Engineer: The target is a DUF6673 family protein from Clostridium celatum: MLKINGVELEFDLLDADTAEKYDECMKDMQGIKDKVANMSVGESIRYQCTAVFNVFNDIFGEGTDKKIFGDKVHLGKCLDAFEILVTEANRQAEDTSKKYSKYSPNRAARRGK

The starting design is a 63-residue minibinder: SEEAKKILKEAEELQKEAEKAEKEFKKNKKYGGLFSIYYRSQYILYILKMLFAMLIVKIIKQQ

The two are predicted to dock like this:
């Protein structure tokens, strides 16, 4: 259970629909550096925040961005929320790895070196 | 300014971390699963943090 700005969100990467939506969101963001490269400060903030809004709405349902952020388009708040989401996703991936590590011959590779 | 230089150095380190995550993603892409998702999301997070740092530098330089 994620909690962001008082909003509780069910997030489980072992659920197929959730994992698929999460990875597709990340895939869609892979070109973001190039897309904002020539934008003004305001345009870049709006573009990045909209990308984060889409992540939350795609994973958790339409209107989730309004619940978390209200009407504000604030890069710092968007990045904070996005980091909470990614941190939980990474925690779940690591936790799954630990539960099943006795069946894996290469435990060192999973520690991210 | 010293503050701008510090933040620029942080952006450079974030770029390096993003490059490491991208390399790990490419290694793990053919196996799929949670490791692929892990490294792609690490890459995106580091890129967004780096972009935020660069915007702060740009704002500071405009003052």
């Amino acid at each position: 259970m994620l909690k962001i700005n008082g909003v509780e969100l069910e997030f489980d990467l072992l659920d197929a629909d959730t994992a698929e939506k999460y990875d597709e969101c990340m895939k869609d963001m892979q070109g973001i550096k190039d897309k904002v490269a020539n934008m003004s400060v305001g345009e870049s903030i709006r573009y990045q925040c909209t990308a984060v809004f889409n992540v939350f709405n795609d994973i958790f349902g339409e209107g989730t961005d309004k619940k978390i952020f209200g009407d504000k388009v604030h890069l710092g708040k968007c990045l904070d929320a996005f980091e909470i989401l990614v941190t939980e996703a990474n925690r779940q991936a690591e936790d799954t790895s630990k539960k099943y590590s006795k069946y894996s011959p290469n435990r060192a590779a999973r520690r991210g070196k | 300014s010293e503050e701008a230089k510090k933040i620029l150095k942080e952006a450079e380190e974030l770029q390096k971390e993003a490059e490491k995550a991208e390399k790990e993603f490419k290694k793990n892409k053919k196996y799929g699963g949670l490791f692929s998702i892990y490294y792609r999301s690490q890459y995106i997070l580091y890129i967004l943090k780096m972009l935020f740092a660069m915007l702060i530098v740009k704002i500071i330089k405009q003052q």

Where do they meet?

Analyst: The binder's second helix lies along a mostly helical site, with hydrophobic target residues such as Met26, Met29, Phe82 and Val86 alongside acidic Asp23, Glu83 and Glu94. All structures and outcomes here are computed predictions, not measurements. Each candidate carries substitutions in the binder and is compared with the reference, the best design so far.

Engineer: Suppose Arg40 to Pro and Leu51 to Phe are present. Does the binder become poorer?

Analyst: Yes, it is predicted to be far poorer. Arg40 forms a salt bridge with target Asp23 and a hydrogen bond with Gln30; proline makes neither and tends to disrupt helices. Phe51 keeps target Lys33 and Val36 but loses Gln48. Either change could contribute.

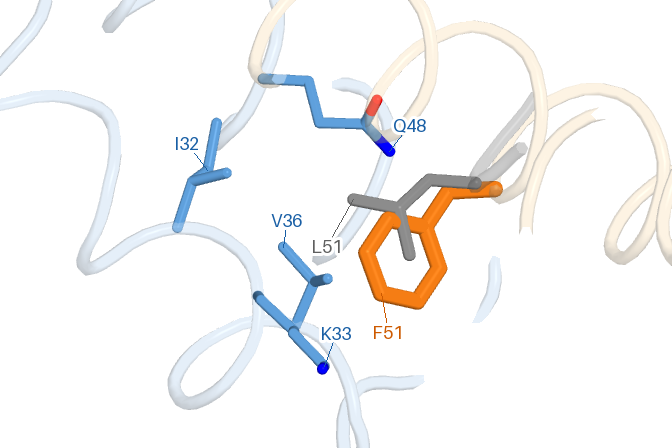
Leu51 to Phe, with the old side chain gray, the new one orange, and target Ile32, Lys33, Val36 and Gln48 blue. Throughout, dashed lines are the polar contacts of just the one model drawn; the text counts only contacts that most of the models share.

Engineer: Do Gln15 to Asn and Phe52 to Asn help or hurt?

Analyst: Neither, by prediction, so the reference stays. Asn15 gains a hydrogen bond to target Lys33. Asn52 loses target Gly76 but still meets Leu75 and Leu79, suggesting that an aromatic ring is optional there.

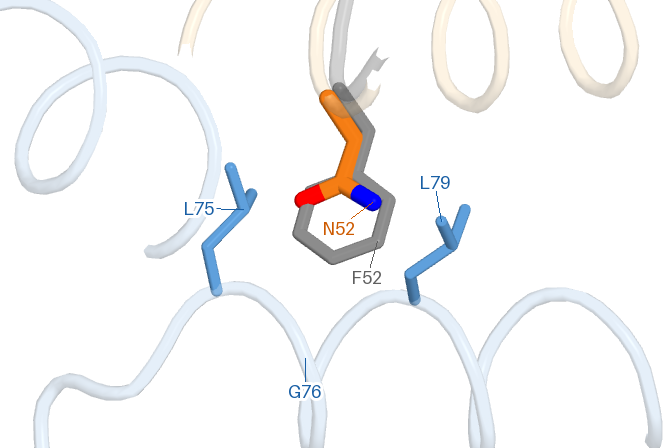
Phe52 to Asn beside target Leu75, Gly76 and Leu79.

Engineer: Would a candidate with Leu34 to Ala, Ile44 to Val and Lys49 to Arg beat the reference?

Analyst: Probably not; it is expected to fall short. Ala34 keeps target Ala93 but no longer reaches Leu13 or Thr96. Val44 retains isoleucine's partners, while Arg49 keeps the salt bridge to target Glu83 and loses Leu79. Reduced hydrophobic packing is a plausible cause.

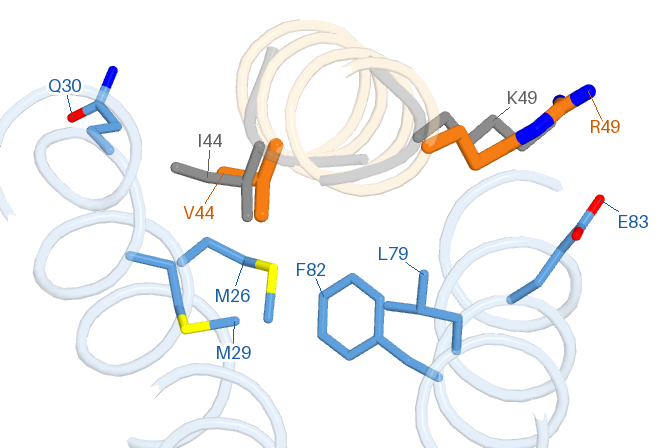
Ile44 to Val and Lys49 to Arg with target Met26, Met29, Gln30, Leu79, Phe82 and Glu83.

Engineer: With Arg40 to Lys and Ile59 to Phe, is binding weaker?

Analyst: Yes, in the predictions. Lys40 preserves the salt bridge to target Asp23 but loses Lys27 and the Gln30 hydrogen bond, so charge alone may not replace arginine's broad, multi-donor tip. Phe59 also gives up isoleucine's contact with target Val41.

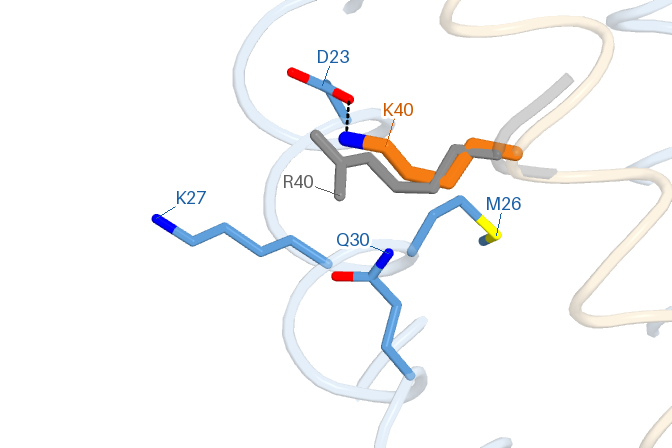
Arg40 to Lys near target Asp23, Met26, Lys27 and Gln30.

Engineer: Are Tyr38 to Phe and Lys49 to His a help or a hindrance?

Analyst: A predicted hindrance. Without the hydroxyl, Phe38 loses the hydrogen bond to target Glu94. His49 trades the salt bridge with target Glu83 for a hydrogen bond and leaves Leu79. Weaker pairing with these acids may explain it.

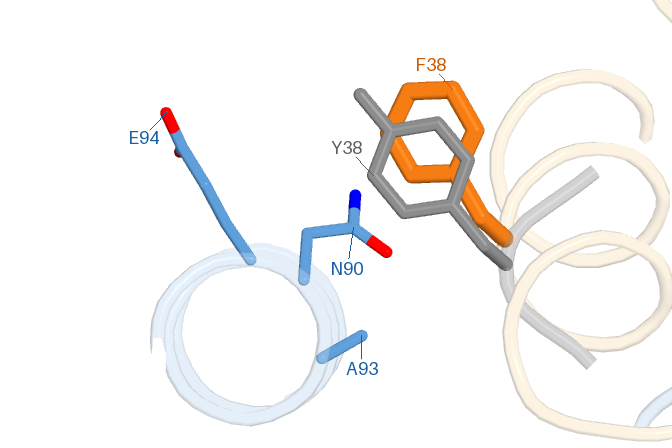
Tyr38 to Phe beside target Asn90, Ala93 and Glu94.

Engineer: Assuming Ser41 to Ile and Phe52 to Val were built, would they beat the reference?

Analyst: Probably not; the candidate is predicted to fall far short, with no reliable placement on the target. Little Ser41 hydrogen-bonds to target Tyr22 and Asn90, and a branched hydrocarbon may crowd that spot. Since position 52 accepted asparagine, Ile41 is the likelier cause, though valine could contribute.

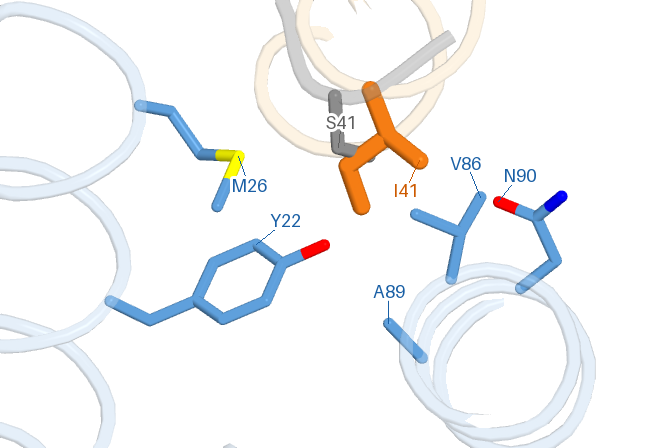
Ser41 to Ile among target Tyr22, Met26, Val86, Ala89 and Asn90.

Engineer: Suppose we have Gln15 to Phe, Glu22 to Tyr and Ile37 to Leu. Is that a poorer binder?

Analyst: No, a better one by prediction, and all three carry forward into the new reference. Phe15 rests against target Lys33, which glutamine only grazed, and the binder's Tyr22 brushes target Gln30. Leu37 keeps isoleucine's partners, target Tyr22 and Asp23, and leucine generally suits a helix better. These modest changes don't reveal which substitution matters.

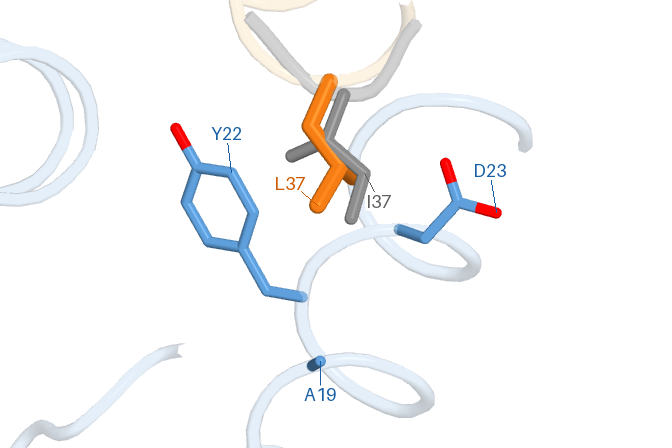
Ile37 to Leu against target Ala19, Tyr22 and Asp23.

Engineer: Do Tyr39 to His and Arg40 to Asn help or hurt?

Analyst: They hurt the predicted binding greatly. His39 loses tyrosine's hydrogen bond to the backbone of target Arg110. Short, neutral Asn40 still bonds to target Gln30 but loses the Asp23 salt bridge and the packing on Met26 and Lys27. That again suggests arginine's reach and charge work together.

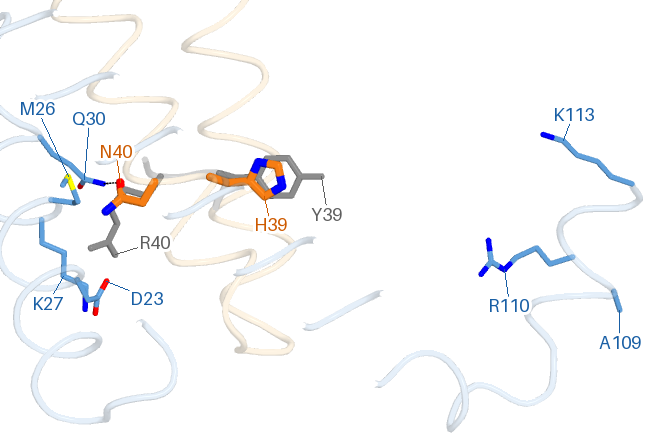
Arg40 to Asn and Tyr39 to His with target Asp23, Met26, Lys27, Gln30 and Arg110.

Engineer: Would Leu51 to Ala with Lys58 to Gln outdo the reference?

Analyst: Probably not; it is predicted to be much weaker, and its position is uncertain. In the reference, Leu51 nestles against target Lys33, Val36 and Gln48, and Lys58 lies on Val41. Alanine would probably leave a gap, though its effect can't be separated from glutamine's.

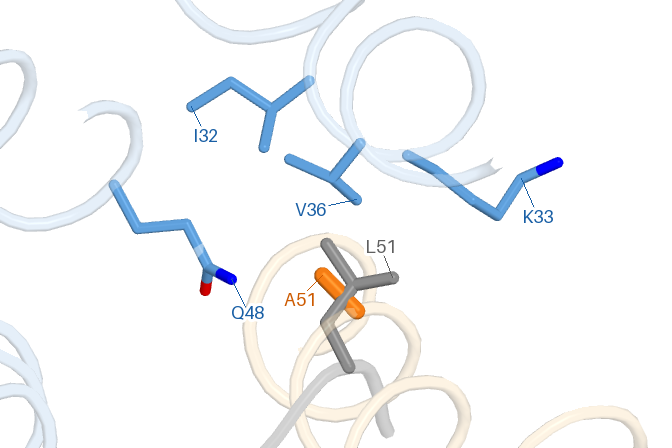
Leu51 to Ala near target Ile32, Lys33, Val36 and Gln48.

Engineer: Take Arg40 to Asn, Ser41 to Gln and Ile44 to Tyr. Does binding suffer?

Analyst: Yes, severely in the prediction, which finds no dependable arrangement. The candidate removes the charge facing target Asp23 while enlarging two closely packed side chains: Ser41 against target Tyr22, and Ile44 against Met26, Met29, Gln30 and Phe82. Crowding may compound the lost salt bridge.

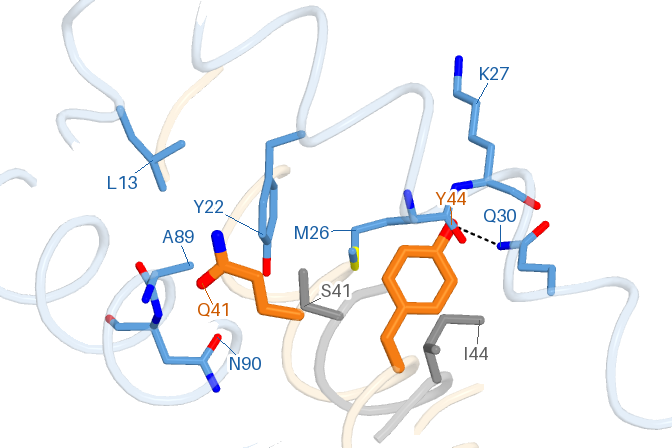
Ser41 to Gln and Ile44 to Tyr among target Tyr22, Met26, Gln30 and Asn90.

Engineer: What about Ile44 to Leu, Phe52 to Tyr and Leu55 to Phe: help or harm?

Analyst: Considerable predicted harm, with no trustworthy binding geometry. The original residues meet target Met29 and Phe82, Leu75 and Leu79, and Val41 and Ser44, respectively. Each swap looks conservative, but altered branching, an added hydroxyl and a bigger side chain may together spoil the fit.

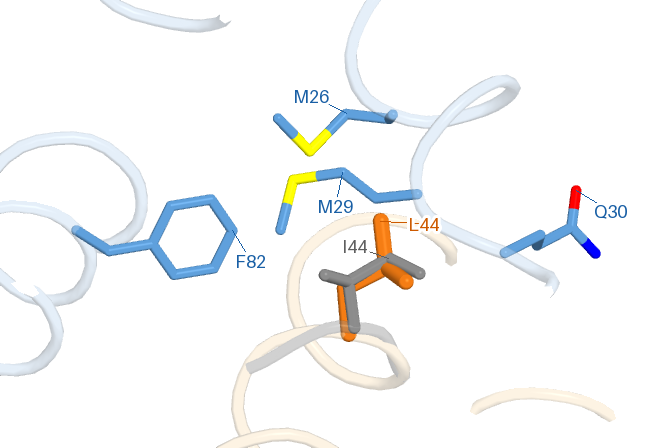
Ile44 to Leu beside target Met26, Met29, Gln30 and Phe82.

Engineer: If Tyr22 to Phe and Leu48 to Gln were built, would that candidate win?

Analyst: Probably not; it is modelled as weaker. The binder's Phe22 brushes target Gln30 just as tyrosine does. Gln48 keeps target Phe82 and gains Leu79 but loses Met29 and Ile32. A polar amide is probably a poor match for that hydrophobic patch.

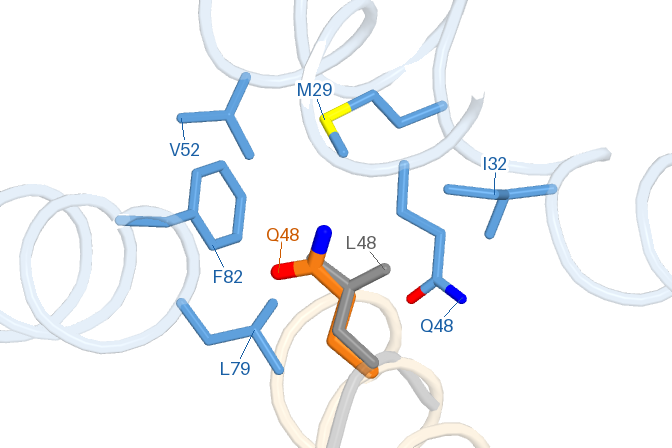
Leu48 to Gln among target Met29, Ile32, Leu79 and Phe82.

Engineer: Suppose Leu14 to Tyr, Tyr22 to Glu and Tyr38 to Lys are present. Is the binder poorer?

Analyst: No, it is expected to be about as good, and the reference stands. Neither Tyr14 nor Glu22 holds a lasting target contact. Lys38 keeps target Asn90 and replaces the hydrogen bond to Glu94 with a salt bridge, apparently an adequate exchange.

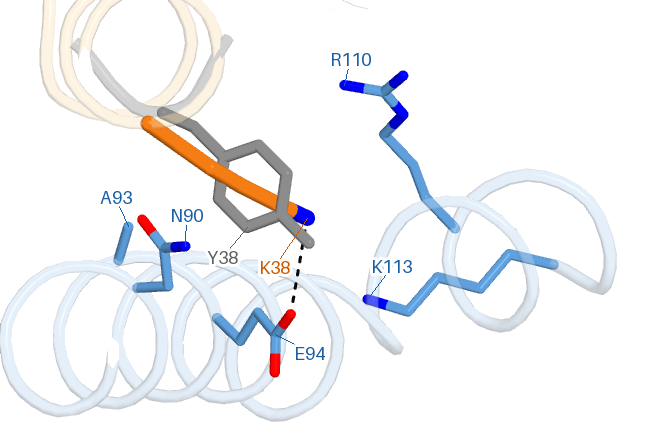
Tyr38 to Lys near target Asn90, Ala93 and Glu94.

Engineer: Do Glu17 to Thr, Tyr22 to Lys and Leu37 to Lys help or hurt?

Analyst: They are predicted to hurt. Thr17 and Lys22 lose only faint contacts, with target Lys113 and Gln30. Lys37 touches target Asp23 without a salt bridge and leaves the target's Tyr22, whose ring probably prefers a hydrophobic neighbour. The binder's Tyr38 also loses target Glu94.

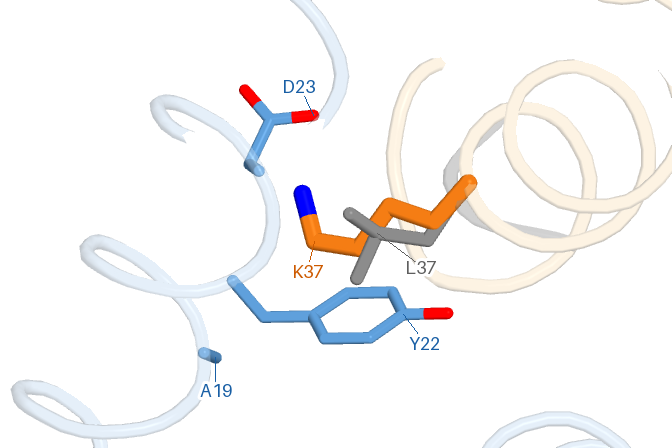
Leu37 to Lys beside target Ala19, Tyr22 and Asp23.

Engineer: Would Phe15 to Arg, Phe25 to Leu and Leu45 to Gln beat the reference?

Analyst: Probably not; they come out even in the predictions, so none is kept. Arg15 loses target Lys33, and Leu25 grazes Gln30 as phenylalanine does. Gln45 keeps target Val86 but drops Phe82 and Glu83. The contacts don't explain why these losses cost so little.

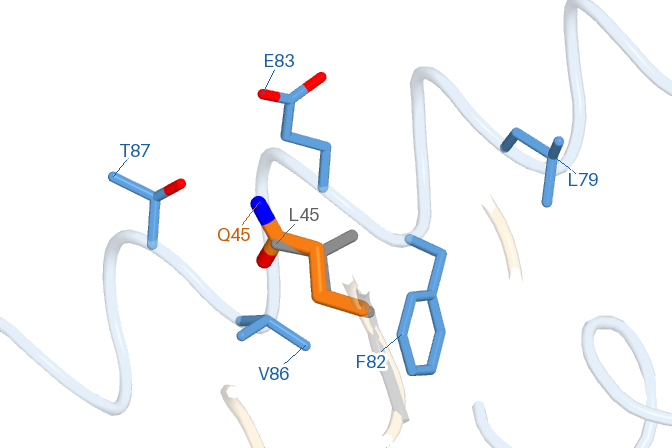
Leu45 to Gln near target Phe82, Glu83 and Val86.

Engineer: With Gln42 to Leu and Lys58 to Arg, does the binder become poorer?

Analyst: No, it is predicted to be far better, and this becomes the reference. Gln42 only grazed target Asn90, whereas Leu42 packs against hydrophobic Val86. Arg58 exchanges lysine's contact with target Val41 for a hydrogen bond to the Met39 backbone. The binder's Phe35 also gains target Ala93 and Glu94, while Tyr38 lets go of Glu94. Added packing and a backbone anchor may both contribute.

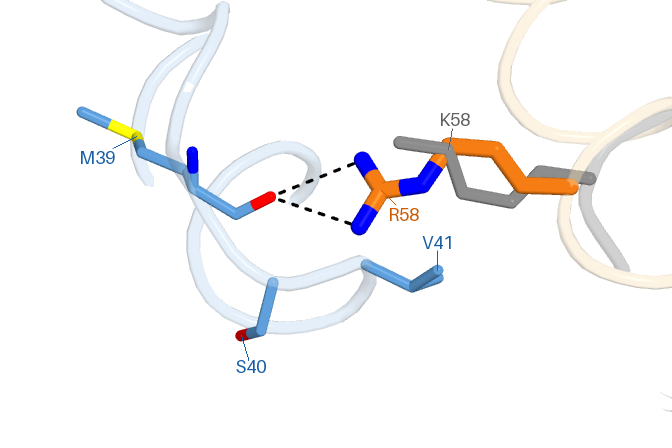
Lys58 to Arg beside target Met39, Ser40 and Val41.

Engineer: Which design is best overall?

Analyst: That last candidate, with a confidently modelled interface and predicted binding far better than the starting design's. It carries Gln15 to Phe, Glu22 to Tyr, Ile37 to Leu, Gln42 to Leu and Lys58 to Arg: SEEAKKILKEAEELFKEAEKAYKEFKKNKKYGGLFSLYYRSLYILYILKMLFAMLIVRIIKQQ

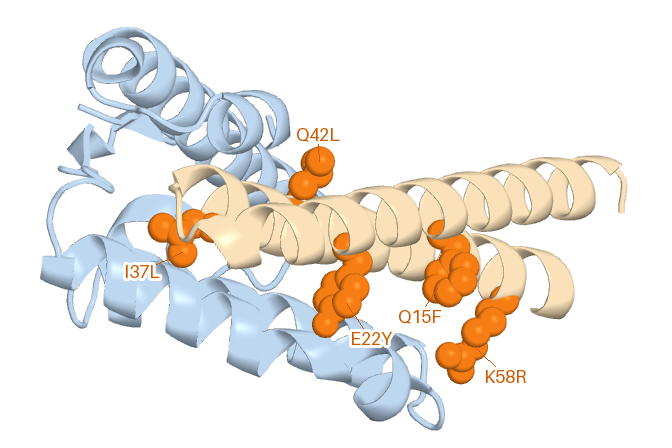
The final complex, with the target pale blue, the binder pale orange and side chains that differ from the start as orange spheres.

Engineer: What does this target want from a binder?

Analyst: The predictions favor a helix with a well-fitted hydrophobic face, although the substitutions came in groups, so each preference is an inference. Binder Ile44 and Leu48 cover target Met29 and Phe82. Leu34, Leu37 and Leu42 reach target Leu13, Tyr22 and Val86, respectively, while Leu51 and Leu55 meet Val36 and Val41.

Among the binder's polar positions, they favor arginine at 40 for target Asp23 and Gln30, a small serine at 41 for target Tyr22, lysine at 49 for Glu83, and arginine at 58 for the Met39 backbone. Binder positions 15, 22, 38, 45 and 52 tolerate some variation.

They argue against replacing Arg40, enlarging position 41, reshaping 44, trimming 34 or 51 to alanine, and putting polar side chains at 37 or 48.